# Side-chain replacements in a minibinder against a viral DUF7352 domain-containing protein

The starting design is an 89-residue minibinder that lays its first two helices and their connecting loop against a viral DUF7352 domain-containing protein. Nothing here was assayed: all structures and effects on binding are computed predictions.

Target sequence: MKTIHRFPLRFIGDTELDLPKSAQVLSLTLHPNGQSMLYCVVDEGDTNKRKVTVRGIMTGEGFELEELGRVPFFLGTLNSLDGFVSHFFITEDTKFHIKRIDHV

Starting design: SDARDIARLRFLATLIRQYLDLIAKGPRERSPYFAEHVYRTVVRFEENPSLSEEARELLASVRGLLDKSDDPDFRAFRAELERYRAARQ

The predicted pose of the binder on its target:
């Protein structure tokens, strides 16, 4: 059985999350209170966790591409209050990739 | 509305703290675009005569974060804000 969990993110810089290994990325949203949220579909009762780092990079912020890992996973872009913009990536370089729930 | 202004100012304070934490941790480049955006946003709030007392207290707190920072871009834009205000008198 599946359920949806949410994980708060820093708008700028790194957030370390302990995600269920079953987690699949659903969406990235700005909560009305200004909090950046990552929503994932997870298996109910999944107690297997893995560490995942999510990085928010602002428009105009300098960075090195290799900081995002071997295969960067782009989560999305948030346009927040007063026009501040951040772009979010998973920066993990591991063979156990988080999958997105997408339909093509 | 007052609730919206409170949310915007709390978020701004959060962004400033996160940015300062980011640039303290390593070789990441500072963002003069972020510093400029912050100060322009602060100016818009300071020029709003309808701010509530609670919003004004938050704005003062935001300004305190900027004034205490040793970050060169915040210092430069603090000076620019002073010139901007002098020119409008």
């Amino acid at each position: 059985m599946k359920t949806i969990h949410r994980f708060p993110l820093r708008f700028i810089g790194d957030t370390e999350l302990d995600l269920p290994k079953s987690a699949q990325v659903l969406s990235l949203t700005l909560h009305p209170n200004g909090q950046s949220m990552l929503y994932c579909v997870v298996d109910e009762g999944d107690t297997n966790k893995r560490k995942v780092t999510v990085r928010g990079i602002m428009t105009g912020e300098g960075f090195e591409l290799e900081e995002l890992g071997r295969v960067p996973f782009f989560l999305g872009t948030l346009n927040s209050l007063d026009g501040f913009v951040s772009h979010f990536f998973i920066t993990e370089d591991t063979k156990f990739h988080i999958k997105r729930i997408d339909h093509v | 509305s007052d609730a919206r202004d409170i949310a915007r100012l709390r978020f701004l304070a959060t962004l400033i703290r996160q940015y300062l934490d980011l640039i303290a941790k390593g070789p990441r480049e500072r963002s003069p675009y972020f510093a400029e955006h912050v100060y322009r946003t602060v100016v818009r709030f300071e020029e709003n005569p309808s701010l509530s007392e609670e919003a004004r207290e938050l704005l003062a707190s935001v300004r305190g974060l900027l004034d205490k920072s040793d970050d060169p871009d915040f210092r430069a834009f603090r000076a620019e804000l002073e010139r901007y205000r002098a020119a409008r008198q």

Binder residues L12, L15, F34 and V38 cover a hydrophobic patch formed by target F11, I12, M58 and F84, with binder F11 alongside. Around this patch, binder R8, D21 and R28 form salt bridges with target D82, R10 and E67, respectively.

Each round modifies the reference, meaning the best design so far, and is compared with it. Residues belong to the binder unless marked as the target's.

## Round 1

D21->W replaces the helix 1 aspartate that pairs with target R10. Were the binder to take it on, the predicted result would be a loss of binding. The tryptophan finds no lasting partner, and Q18 loses its hydrogen bonds to the target backbone. The charge pair probably helps hold this stretch of helix in place.

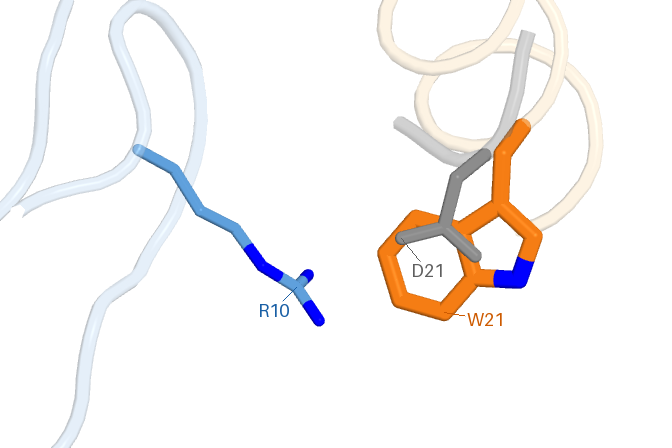
D21->W beside target R10, with the old side chain in gray, the new one in orange and the target in blue. The close-ups each come from a single predicted structure, whose polar contacts are dashed; some don't hold up in repeat predictions, and the text doesn't count them.

## Round 2

A7->G, Q18->E, R28->E and H37->L are made together. A7 grazes target L81, Q18 bonds to the backbone of target F11 and I12, R28 pairs with target E67, and H37 bonds to the backbone of target D82. With these replacements, the binder is predicted to grip far worse. E18 keeps its hydrogen bonds, but L37 cannot make one and E28 disengages. Those polar losses may be responsible, perhaps compounded by glycine loosening the helix.

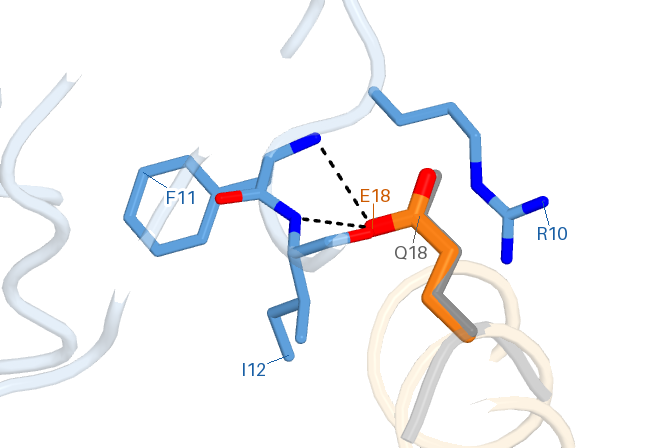
Q18->E with target R10, F11 and I12.

## Round 3

L12->K, Q18->R, H37->R and T41->S alter residues lying against target F84 (L12, H37), R10 (Q18) and D82 (T41). This variant of the reference is predicted to be a far weaker binder. It cannot be placed reliably, so its contacts are unknown. Crowding positive charges around target F84 and R10 is plausibly unfavorable.

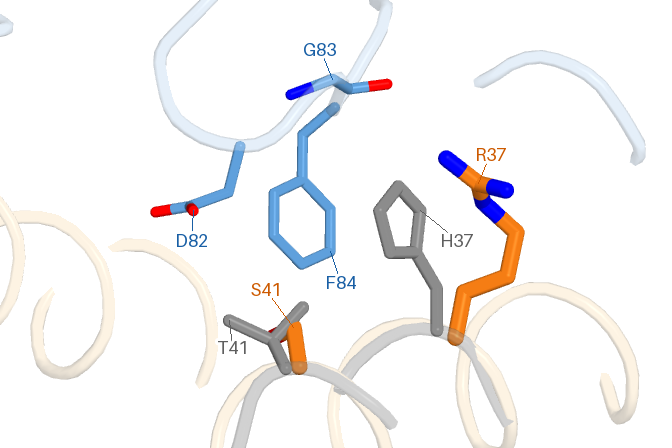
H37->R and T41->S, superimposed on the reference pose, with target D82, G83 and F84.

## Round 4

This round combines R8->Q, F11->L, Q18->N and E29->T. R8 pairs with target D82, F11 nestles among target F11, G34, S80 and L81, Q18 bonds to the target backbone, and E29 skims target G62. If we introduce all four, we expect much looser binding. No dependable pose emerges, though the shorter side chains on helix 1 may fall short of their partners.

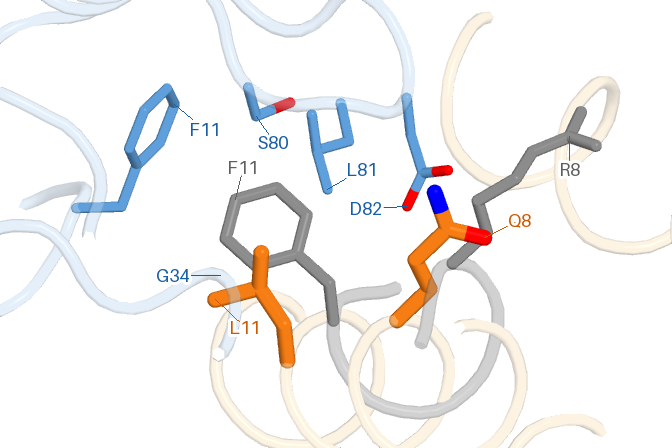
F11->L and R8->Q with target F11, G34, S80, L81 and D82.

## Round 5

L12->F, D21->E, R28->I and E29->M change residues that meet target F84, R10, E67 and, faintly, G62, respectively. Were the binder to adopt them, the result would be a large predicted loss of binding. F12 and E21 preserve the old contacts, and M29 adds a backbone hydrogen bond with target G62. I28 cannot pair with target E67, a likely cost, although it is not tested alone.

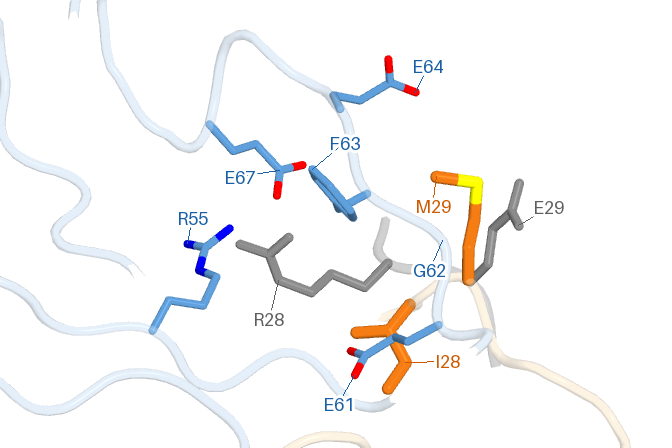
R28->I and E29->M with target R55, E61, G62 and E67.

## Round 6

F11->R, Q18->I, L22->F and E29->V affect the phenylalanine beside target L81, the backbone-binding glutamine, a leucine on target I12 and a glutamate near target G62. With them, the modelled binder grips far worse. Its placement is uncertain, but arginine would bring charge into a largely nonpolar site, and an isoleucine side chain cannot form hydrogen bonds.

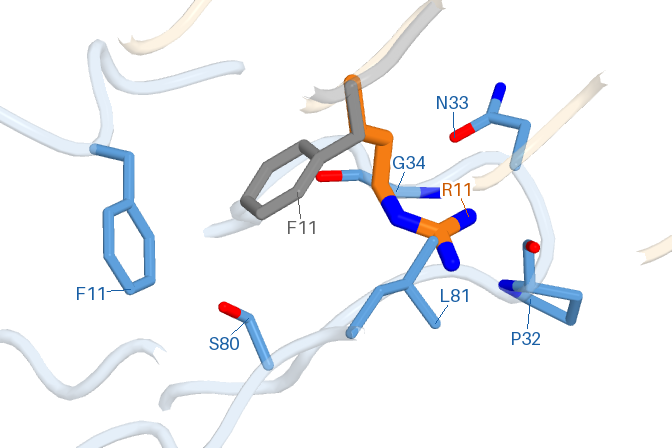
F11->R, superimposed on the reference pose, with target F11, G34, S80 and L81.

## Round 7

D73->H changes a helix 4 residue that has no persistent contact with the target. The variant is predicted to be a stronger binder and becomes the reference. H73 also stays clear of the target, while S31 gains a hydrogen bond to the backbone of target G60. Any effect is presumably indirect, since the contacts at position 73 do not explain it.

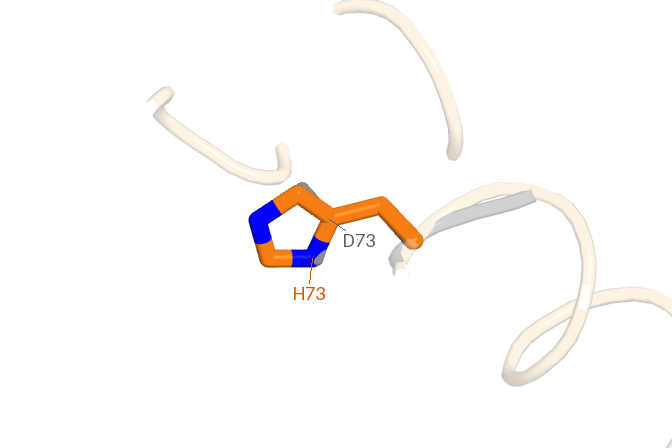
D73->H, with no target residue near enough to draw.

## Round 8

F11->V, Q18->E, V38->M and F45->R replace residues touching target L81, R10, F84 and, marginally, D82, respectively. If we introduce them, the prediction is much looser binding. V11 no longer reaches target F11 or S80, and R45 pairs with target D82 while R8 lets go. The new salt bridge thus seems only an exchange, leaving the lost aromatic packing uncompensated.

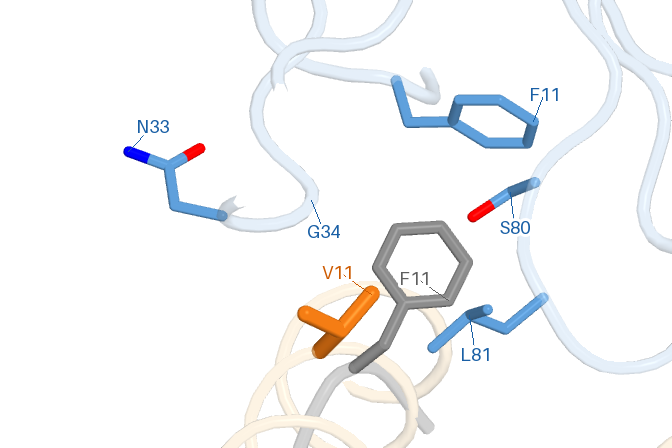
F11->V with target F11, G34, S80 and L81.

## Round 9

The replacements are R8->N, R30->I, F34->M and F45->K. R8 pairs with target D82, F34 spans target I12, M58 and F84, and R30 and F45 brush target E61 and D82, respectively. Were the binder to take these on, predicted binding would fall sharply. K45 takes over the salt bridge, but M34 retains only target M58. Thinner coverage of the hydrophobic patch probably contributes.

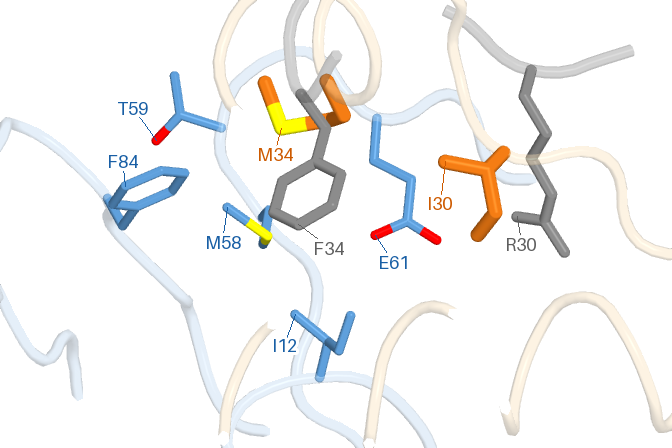
F34->M and R30->I with target I12, M58, E61 and F84.

## Round 10

R28->K replaces the loop arginine paired with target E67. With lysine, the binder is expected to grip about the same, and the reference is unchanged. The salt bridge survives, although S31 loses its hydrogen bond to target G60. Positive charge appears to matter more here than the particular shape of arginine.

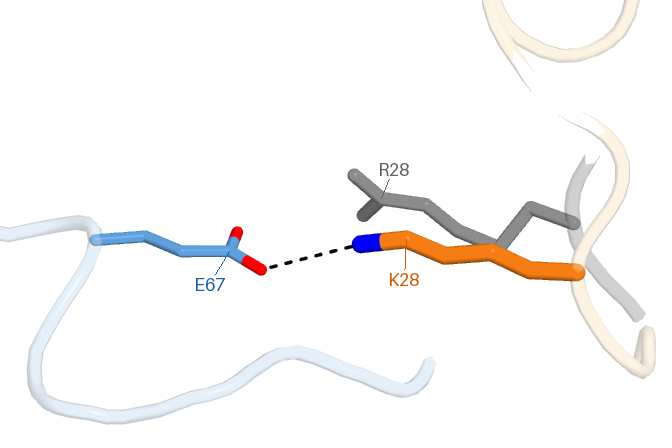
R28->K with target E67.

## Round 11

R8->H, Y19->M, R30->H and T41->D change two partners of target D82 (R8, T41) and residues lightly touching target I12 (Y19) and E61 (R30). The variant is computed to be a far weaker binder. The pose shifts, and target D82 loses both its salt bridge and its hydrogen bond from H37. Removing a positive charge while adding a negative one near that aspartate may drive the shift.

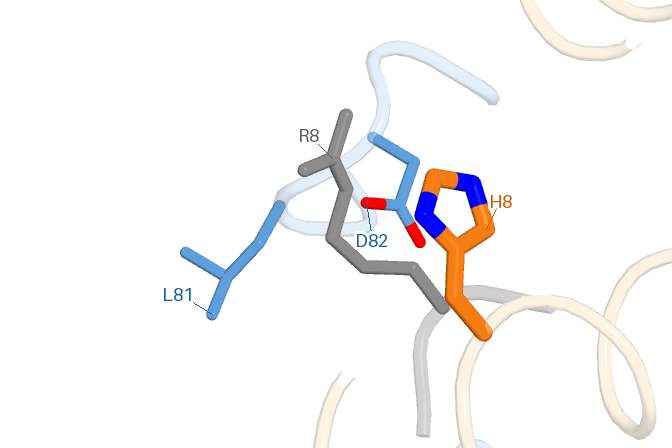
R8->H with target L81 and D82.

## Round 12

F11->I, L22->A, S31->N and V38->A come together. F11 fills its site beside target L81, L22 grazes target I12 and G13, S31 bonds to target G60, and V38 rests on target F84. If we introduce the set, we expect looser binding. N31 bonds to the backbone of target T59, but I11 loses target F11 and S80, and R28 trades target E67 for E61. Reduced hydrophobic bulk is a plausible cause.

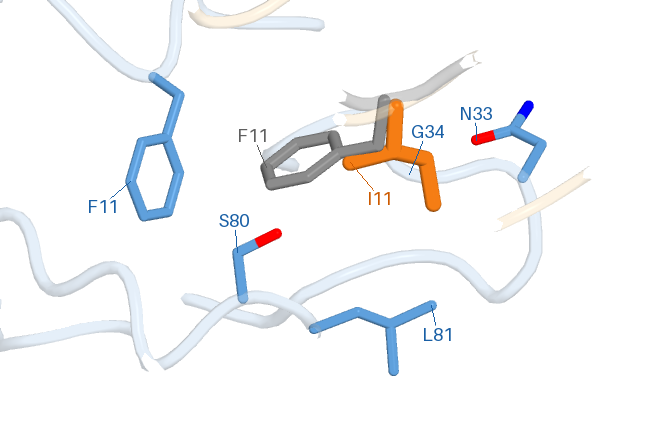
F11->I with target F11, G34, S80 and L81.

## Round 13

F11->T, S31->R, Y33->S and F34->W alter two phenylalanines on the hydrophobic surface and two residues contacting target G60. Were the binder to accept them, a large loss of binding is predicted. T11 keeps only target G34, W34 loses target F84, S33 disengages, and R31 lacks the serine's hydrogen bond. R28 also parts from target E67, so the damage is probably shared.

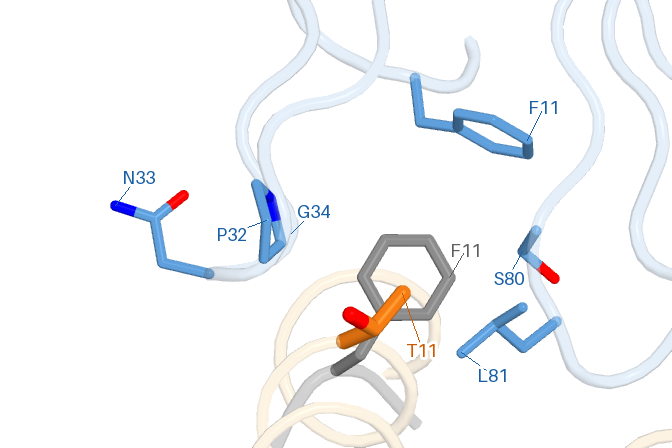
F11->T with target F11, G34, S80 and L81.

## Round 14

This round makes A7->V, D21->E, S31->N and Y33->L. A7 just reaches target L81, D21 pairs with target R10, and S31 and Y33 contact target G60. With these replacements, the binder is predicted to grip better, and all four enter the reference. V7 meets target N33, E21 keeps the salt bridge, and N31 bonds to the backbone of target T59 while lying against target G60 and E61. L33 makes only light contact. A closer fit to the target's loops may explain the gain, but no replacement is isolated, and E21 and N31 also appear in unfavorable combinations.

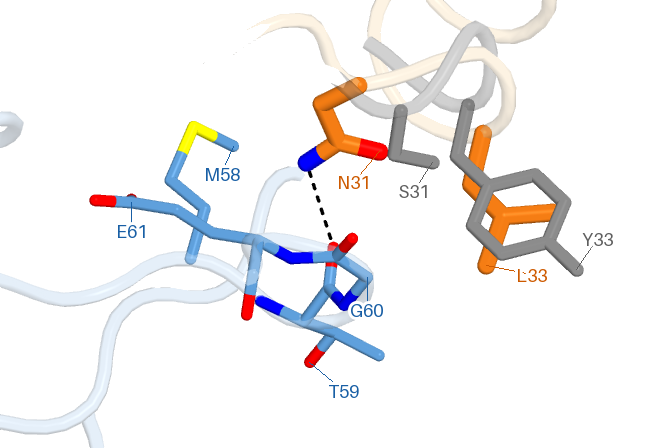
S31->N and Y33->L with target M58, T59, G60 and E61.

## Round 15

L22->V, G26->R, E29->A and H37->Q are combined. L22 touches target I12 and E61, G26 and E29 have no stable partners, and H37 bonds to the backbone of target D82. The variant is predicted to be a stronger binder and becomes the reference. V22 still meets target I12, Q37 preserves the hydrogen bond, A29 settles against target E61, and L33 closes onto target T59 and G60. Removing a glutamate near this acidic target loop may help, even though R26 lies against the like-charged target R55.

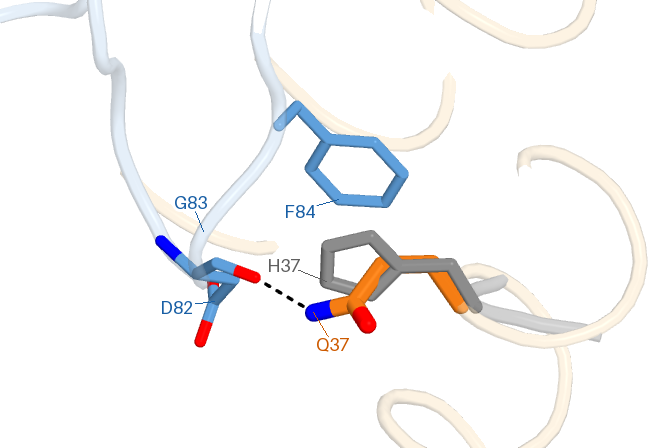
H37->Q with target D82, G83 and F84.

## Round 16

The replacements are F11->Y, R28->F, A29->I and R30->Q. F11 occupies its usual site, R28 runs along target G62, F63 and E64 to pair with target E67, A29 touches target E61, and R30 skims target G60 and G62. If we introduce them, we expect looser binding. Y11 hydrogen-bonds to target S80 but loses target F11, and F28 disengages. R26 picks up target E67, apparently without making up for those losses.

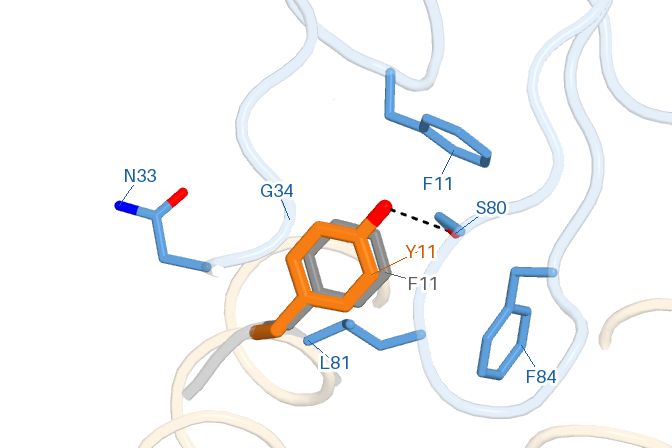
F11->Y with target F11, G34, S80 and L81.

## The final design and what the target favors

The best design is that of round 15, carrying A7->V, D21->E, L22->V, G26->R, E29->A, S31->N, Y33->L, H37->Q and D73->H. It is predicted to bind far better than the starting design, with a confidently modelled interface.

Final sequence: SDARDIVRLRFLATLIRQYLEVIAKRPRARNPLFAEQVYRTVVRFEENPSLSEEARELLASVRGLLDKSDDPHFRAFRAELERYRAARQ

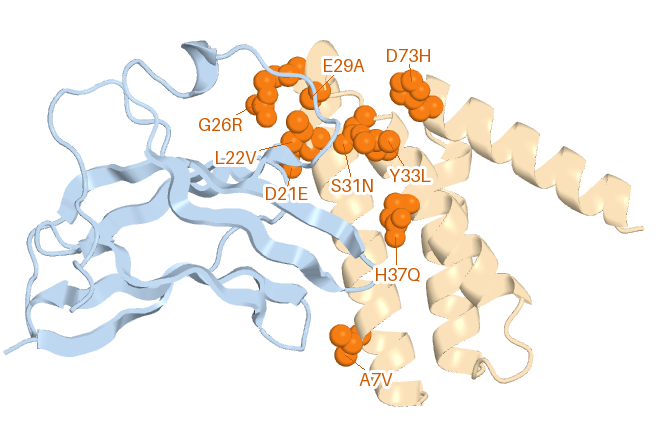
The final complex, with the target in pale blue, the binder in pale orange and side chains that differ from the start as orange spheres.

The predictions favor a hydrophobic center, with phenylalanines at binder positions 11 and 34 and aliphatic side chains at 12, 15 and 38, covering target F11, I12, M58, L81 and F84. Around it they favor complementary charges: arginine at 8 for target D82, aspartate or glutamate at 21 for target R10, and arginine or lysine at 28 for target E67. Amides at 18, 31 and 37 suit the exposed backbone of the target's loops, and small nonpolar residues fit at 7 and 29.

The predictions argue against shrinking or adding polarity to F11, replacing F34, removing the salt-bridging charges, or placing an acid beside target D82. Most of this evidence comes from combined replacements, and among interface positions only 21 and 28 are tested singly.